A binder for this site on CutA, a divalent-cation tolerance protein from Pseudomonadota, has to suit a chemically mixed surface. Small helical residues, prolines and aromatic rings lie among acidic side chains, so covering the nonpolar patches also means accommodating charges and backbone groups that would otherwise bond with water. The binder here is a nanobody. All structures and outcomes below are computed predictions, not measurements.

Target sequence: MRRVTTLLVLTNLPDQAAARSLAEQLVAARLAACVNILAPCRSVYRWQGEVETADEVPLLIKTSSERFAELAAAIRASHPYELPEVVALEIAAGLPEYLAWVTAETAPSA

Starting nanobody: QVQLVESGGGSVQPGESLRLSCQASGRSFSDLTMAWYRQAPGKQRELVARIWKNGATAYGDSAWGRFTISRDNTRNTVYLQMTSLNVEDTAVYYCNGGVYNDFTGKILEEYWGRGTQVTVSS

The two are predicted to dock like this:
Amino acid sequence: MRRVTTLLVLTNLPDQAAARSLAEQLVAARLAACVNILAPCRSVYRWQGEVETADEVPLLIKTSSERFAELAAAIRASHPYELPEVVALEIAAGLPEYLAWVTAETAPSA
Amino acid sequence: QVQLVESGGGSVQPGESLRLSCQASGRSFSDLTMAWYRQAPGKQRELVARIWKNGATAYGDSAWGRFTISRDNTRNTVYLQMTSLNVEDTAVYYCNGGVYNDFTGKILEEYWGRGTQVTVSS
Repeated sequence: MRRVTTLLVLTNLPDQAAARSLAEQLVAARLAACVNILAPCRSVYRWQGEVETADEVPLLIKTSSERFAELAAAIRASHPYELPEVVALEIAAGLPEYLAWVTAETAPSA
Repeated sequence: QVQLVESGGGSVQPGESLRLSCQASGRSFSDLTMAWYRQAPGKQRELVARIWKNGATAYGDSAWGRFTISRDNTRNTVYLQMTSLNVEDTAVYYCNGGVYNDFTGKILEEYWGRGTQVTVSS
């Protein structure tokens, strides 16, 4: 049986309004305890053989490993991109009360 | 190439509702991401709501909780349902359409309607 861990999940949205809408949806659904909406970044990527750039708004999402599959599905369903970036990092350490809060706020409902 | 025609604007009292419509022509509507913007006198134009071609939506701060954007691809029309209107919602409302890269969100083409006036006064 895998233990429940806390995750930091990254996704990028095309603008501030999309970032806000997704962040609020995820917290309201208790799929995330907290979402940070970061300052815009310039993304550099290869597309159809060429190097291109775009401006995006990153989200840092705090959730539990138990909810990741449902979180990723919710992001995919609501994200404007056809293949959105959704990557997770395990939080190796944090204030114990904060990590406990993340787990509590994302506990599955009955 | 793309023509956007707004309708449904007018004068209403505070607390009332209004539904704006925008009909698109000149390109397959299902390829367009649609949005509503507004500009009040002396203010910069601001995003009210956007609906991407895949149905994802986003709302500007002023619209949160009160307005709903929707689209009907069979009628080539995007709607803005506005509720709980107040005096600060008085503005010209513009329909916007765009073609975006589906994987990066980079805008490729952008089109604007001529606008429709919404006036909220007691």

Numbering runs sequentially along each chain and follows no antibody scheme. At the start, the binder's CDR2 lies across the target's P14, A17, A18 and P80, with binder R50 forming a salt bridge to target D15. Framework residues D61 and W64 meet the target helix around R20, while CDR3 reaches the target's Y45, W47 and Y81 to L83.

Trial 1 changes A to V at position 56, Y to I at 59, D to G at 102 and F to R at 103, and is predicted to bind better. Binder V56 settles against the target's S78 and H79, while R103 keeps the phenylalanine's contact with target W47. Binder G102 retains a backbone hydrogen bond to target E82 without placing a negative charge beside it. Relief of that repulsion may help, though no edit is isolated. This becomes the running best.

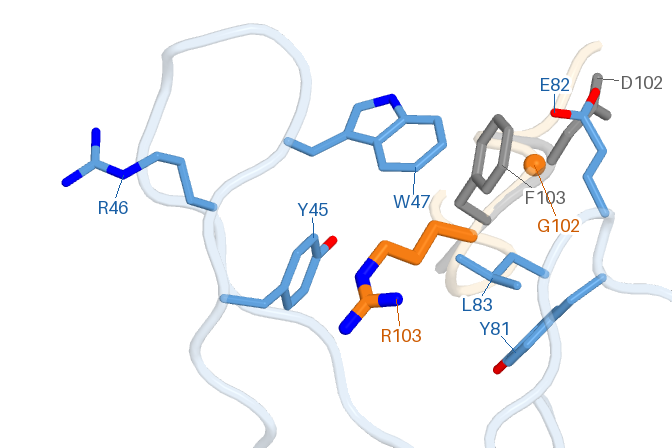
F103R and D102G near target W47, E82 and L83, with old side chains gray, new ones orange and target residues blue. Throughout, dashed lines are the polar contacts of just the one model drawn; the text counts only contacts that most of the models share.

Trial 2 changes N to G at position 101 and G to Y at 105, a pair computed to be favorable. Neither position makes much contact before or after. Around them, binder R103 gains a hydrogen bond to the backbone of target L83, T104 meets target Y81 and K106 meets target A54, while G102 and T104 lose backbone bonds. The loop may be seating itself differently. Both edits are carried forward.

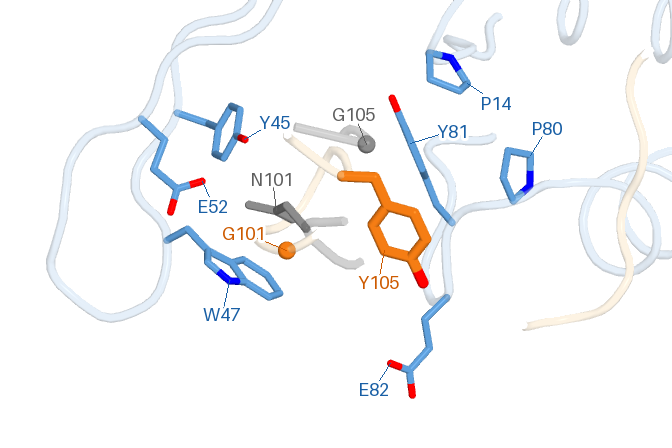
G105Y and N101G with target Y45, E52, P80, Y81 and E82.

Trial 3, V to K at position 56 and Y to F at 105, is expected to hurt. The lysine bonds to the backbone of target R76 and H79 but gives up the valine's contact with target P80, and binder N54 loses its bond to target H79. Although binder F105 engages the target's P80 and Y81 more closely, the new contacts apparently fail to repay the losses. The running best stands.

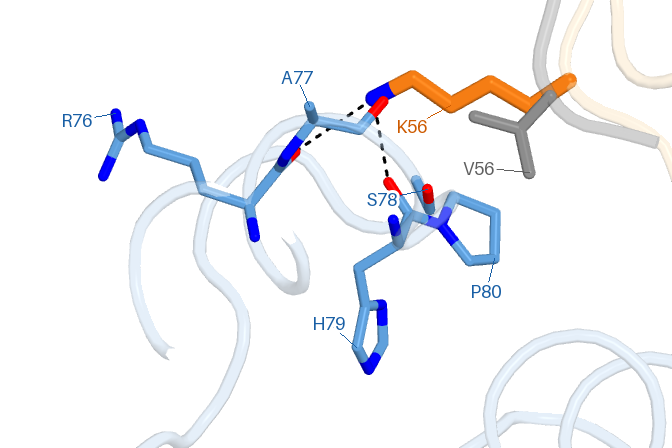
V56K beside target R76, S78, H79 and P80.

Trial 4 changes only R to Y at position 50, and is predicted to bind far worse. The tyrosine still touches and hydrogen-bonds to target D15, but the salt bridge is gone. A neutral donor seems a poor substitute for a positive charge opposite this carboxylate, and R50 stays.

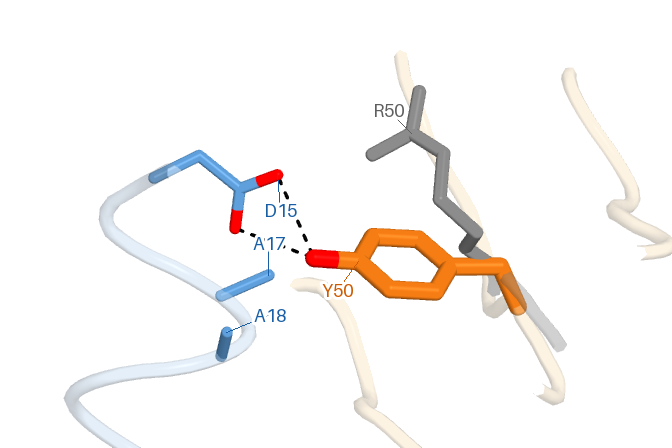
R50Y with target D15, A17 and A18.

In trial 5, G to A at position 102 is computed to be strongly unfavorable. Both residues only graze the target, yet binder R103 loses its bond to target L83, and T104 loses contact with target E56 and Y81. Glycine permits backbone shapes that alanine resists. The present loop may need one, even though the starting loop held aspartate here, so G102 is kept.

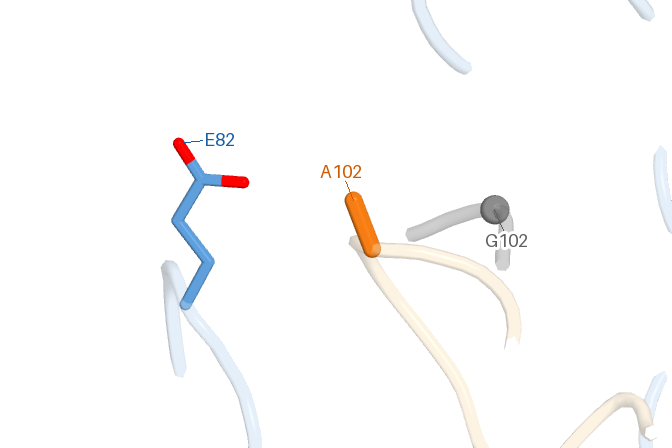
G102A near target E82, with the old binder laid onto the new pose.

Trial 6 changes V to L at position 56, A to I at 58, G to N at 102 and T to L at 104, and is expected to hurt greatly. No reliable bound arrangement emerges. Every edit adds bulk, including where binder A58 met the target's A17 and A18, so crowding is plausible but unproven. None is kept.

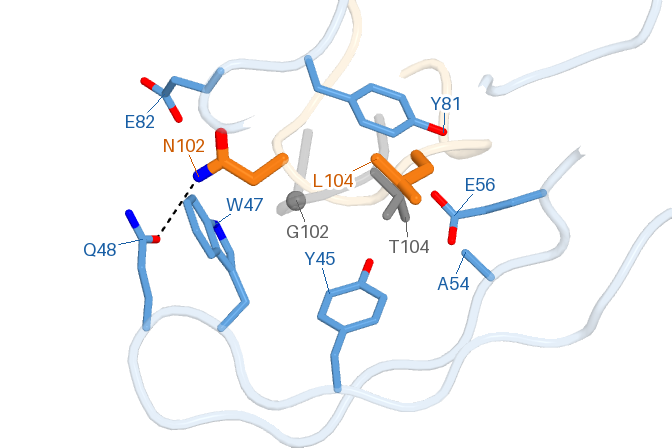
T104L and G102N with target Y45, W47, A54, E56 and Y81.

Trial 7 combines W to G at position 52, N to Y at 54, T to G at 57 and T to N at 104, and is predicted to bind much worse. Its placement is too uncertain to read contacts from. The set removes the broad ring of binder W52, which covered the target's P14, A18 and P80, but the blame cannot be divided. The running best is unchanged.

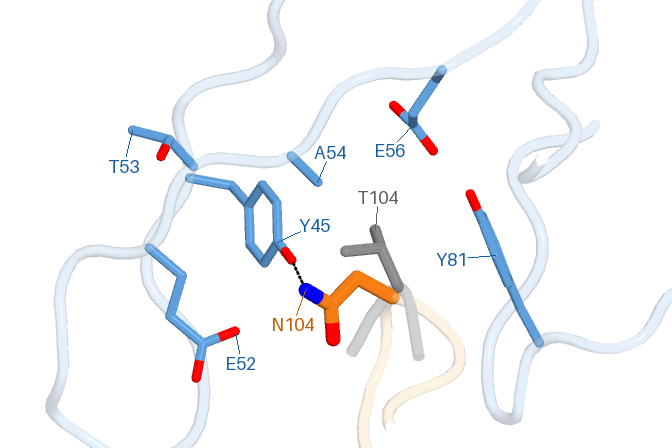
T104N with target Y45, E52, A54, E56 and Y81.

For trial 8, N to F at position 54, R to T at 103, T to V at 104 and Y to I at 105 are computed to be highly unfavorable. Again the complex is uncertain. Side chains that hydrogen-bonded to the target's H79, P80, L83 and Y45 are all replaced at once, which may be more than the interface can absorb. The set is dropped.

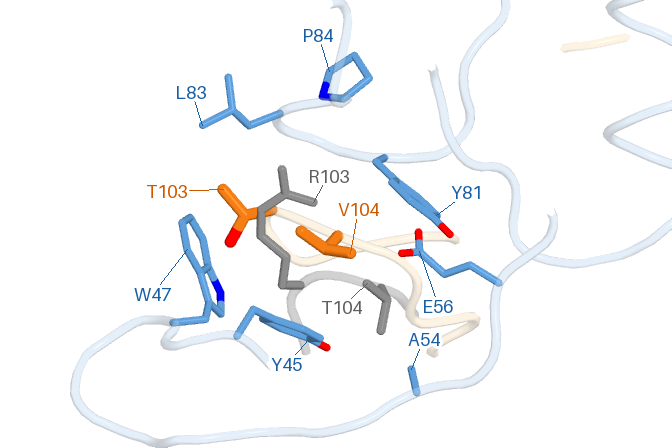
R103T and T104V with target Y45, W47, Y81 and L83.

Trial 9 changes R to K at position 50, N to S at 54, I to L at 59 and K to R at 106, and is predicted to bind worse. Binder K50 preserves the salt bridge to target D15, and L59 bonds through its backbone to target S21, as I59 does in the running best. However, binder S54 seems too short to reach the target backbone, and R106 loses contact with target A54. These conservative edits are left behind.

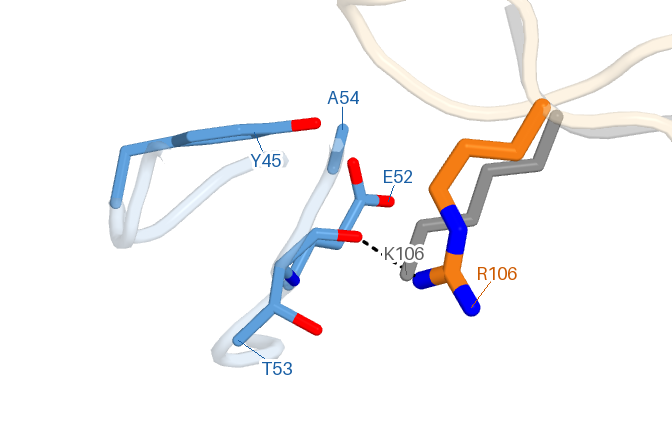
K106R beside target E52, T53 and A54.

Trial 10, with R to S at position 50, T to R at 57, R to E at 103 and T to S at 104, is expected to hurt badly. The nanobody finds no dependable position. Removing the partner of target D15 and bringing glutamate toward an acidic region are both plausible causes. The running best remains.

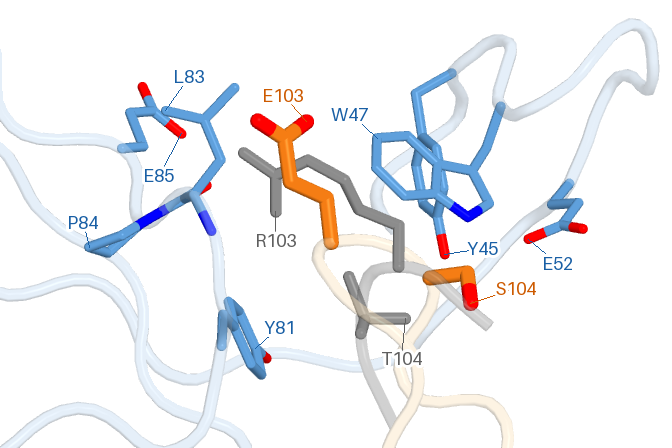
T104S and R103E with target Y45, W47, E52, L83 and E85.

Trial 11 makes the single edit A to T at position 58, and is predicted to bind far worse. Threonine adds target S21 to the alanine's contacts with A17 and A18. Meanwhile, binder W64 leaves the target's R20 and S21, N54 loses its bond to target H79, and D61 comes near the like-charged target E24. The branched side chain probably shifts the binder along the helix, so A58 stays.

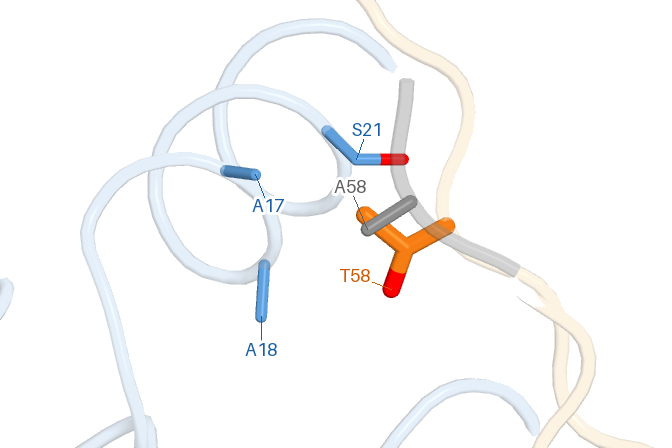
A58T against target A17, A18 and S21.

In trial 12, V to N at position 56 and Y to H at 105 are computed to be very unfavorable. No trustworthy complex is available to explain this. A polar amide may suit the target patch from S78 to P80 less well than valine, although the histidine could also be responsible. Neither is retained.

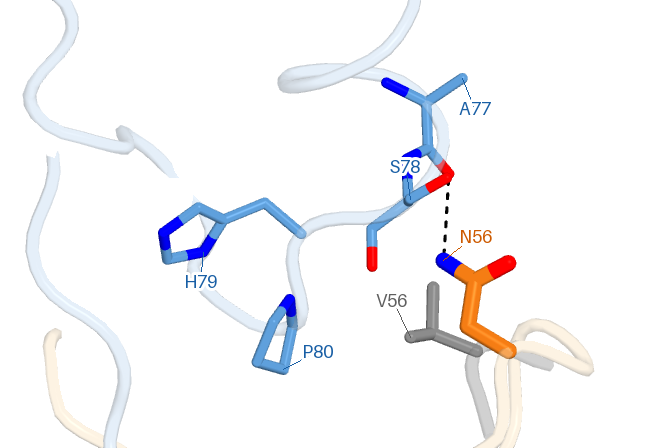
V56N beside target S78, H79 and P80.

Trial 13 changes I to Y at position 59, R to Y at 103, T to S at 104 and Y to G at 105, and is expected to hurt. Binder Y103 lies against the target's Y45 and W47 but lacks the bond to L83. Binder S104 holds target Y45 while losing A54, E56 and Y81, perhaps for want of threonine's methyl group, and binder K106 also lets go. The running best holds.

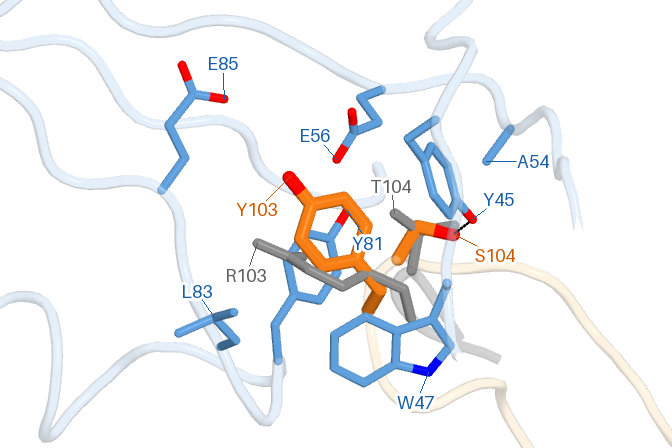
R103Y and T104S with target Y45, W47, A54, E56 and Y81.

Trial 14, T to P at position 104 alone, is predicted to bind worse. Proline covers the same target residues and bonds to target Y45 through its backbone, but binder K106 loses the target's T53 and A54. The rigid ring may redirect the following stretch of loop, and T104 is kept.

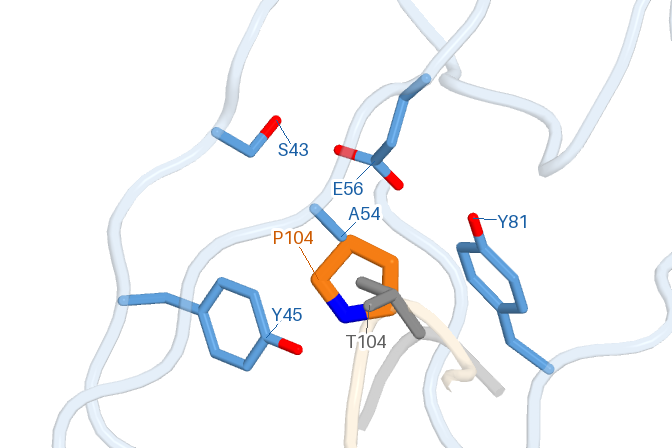
T104P with target Y45, A54, E56 and Y81.

Trial 15 pairs R to M at position 50 with T to P at 104, and is computed to be far less favorable than the running best. The binding geometry becomes uncertain. Since proline alone costs less, the further drop points to methionine, which offers target D15 no charge. Both edits are discarded.

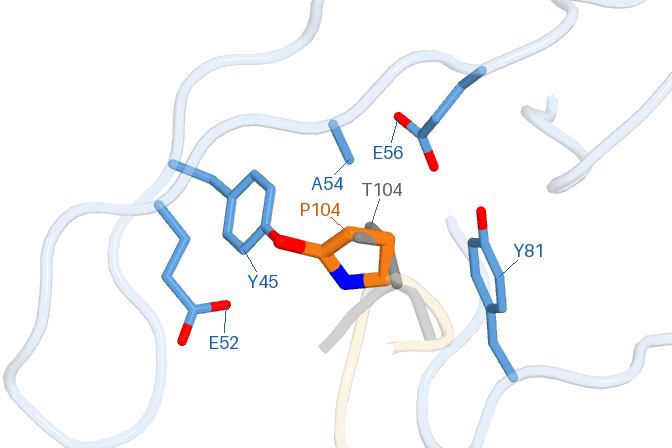
T104P among target Y45, E52, A54, E56 and Y81.

Trial 16 changes R to Y at position 103, and is predicted to bind about as well. The tyrosine keeps the target's Y45 and W47 and the bond to the L83 backbone, while adding contact with Y81 and L83. A positive charge therefore seems dispensable here, and the loss in trial 13 probably involves its other edits. With no clear gain, R103 stays.

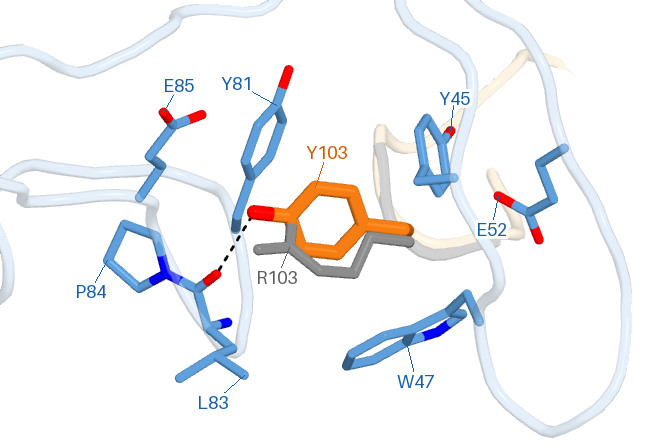
R103Y with target Y45, W47, Y81 and L83.

In trial 17, Y to T at position 100 is expected to help. Neither residue makes lasting contact with the target. Binder Y105 settles onto target P80, while T104 loses its hydrogen bond to target Y45 and K106 leaves target A54. These contacts do not explain the gain, which may come from the loop's shape. The edit joins the running best.

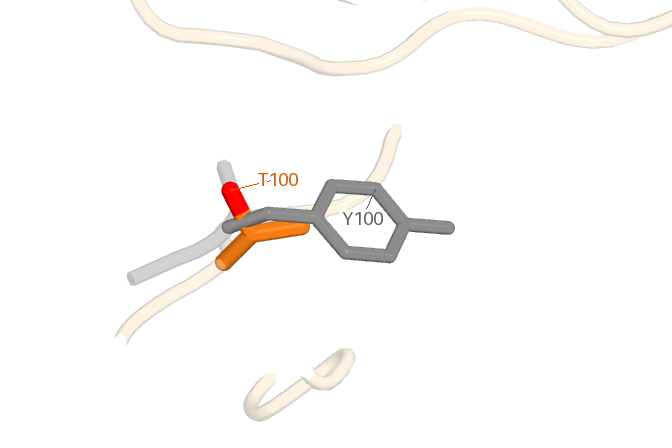
Y100T, with no target residue close enough to be drawn.

Trial 18, N to D at position 54, is computed to be unfavorable. Asparagine hydrogen-bonds to the backbone of target H79 and P80, whereas aspartate only brushes them. The two are similar in shape, but aspartate lacks the amide hydrogens that backbone carbonyls can accept, which likely explains the loss. N54 remains.

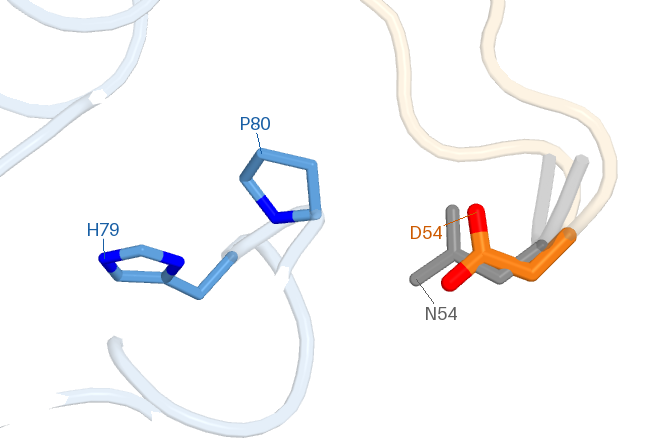
N54D beside target H79 and P80.

Trial 19 changes N to T at position 54, T to L at 57, T to D at 104 and Y to H at 105, and is predicted to bind much worse. Binder T54 loses hold of the target backbone, and D104 brings a negative charge near target E52 while keeping only Y81 of the threonine's contacts. Binder R103 gains a salt bridge to target E56 but loses its bond to L83, and the new pairing apparently cannot compensate. The set is not kept.

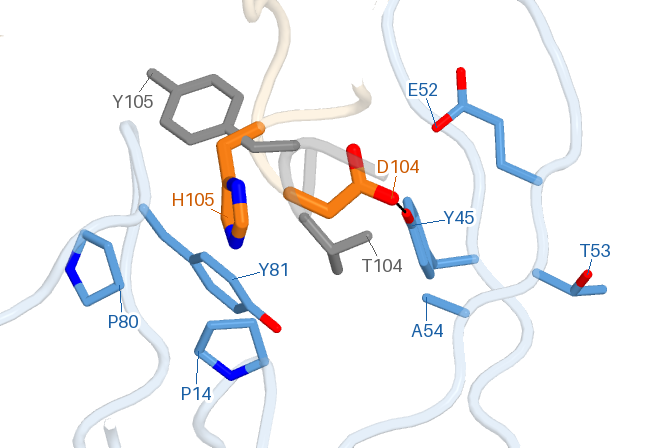
T104D and Y105H with target Y45, E52, A54, P80 and Y81.

The overall best is the design from trial 17, which also carries the edits of trials 1 and 2. It is predicted to bind far better than the start, with moderate confidence in its modelled interface.

Final nanobody: QVQLVESGGGSVQPGESLRLSCQASGRSFSDLTMAWYRQAPGKQRELVARIWKNGVTAIGDSAWGRFTISRDNTRNTVYLQMTSLNVEDTAVYYCNGGVTGGRTYKILEEYWGRGTQVTVSS

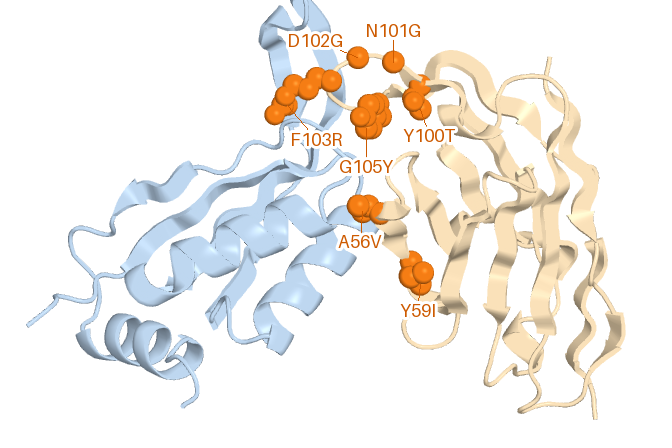
The whole final complex, with the target pale blue, the binder pale orange and side chains that differ from the start as orange spheres.

For this target, the predictions favor a positive charge at binder position 50 opposite target D15, an amide donor at 54 for the backbone of target H79 and P80, and a small alanine at 58 against the helix. The best design also covers target P80 with binder W52 and V56 and meets the helix with D61 and W64, though none of these is tested alone.

In CDR3, the predictions favor glycine at binder position 102, arginine or tyrosine at 103 to lie against the target's Y45 and W47 and bond to L83, and threonine at 104. Threonine also does better than tyrosine at 100, away from the interface. They argue against neutralizing position 50, enlarging 58 or 102, putting proline at 104, and placing acidic side chains at 54 or, less certainly, near the target's glutamates.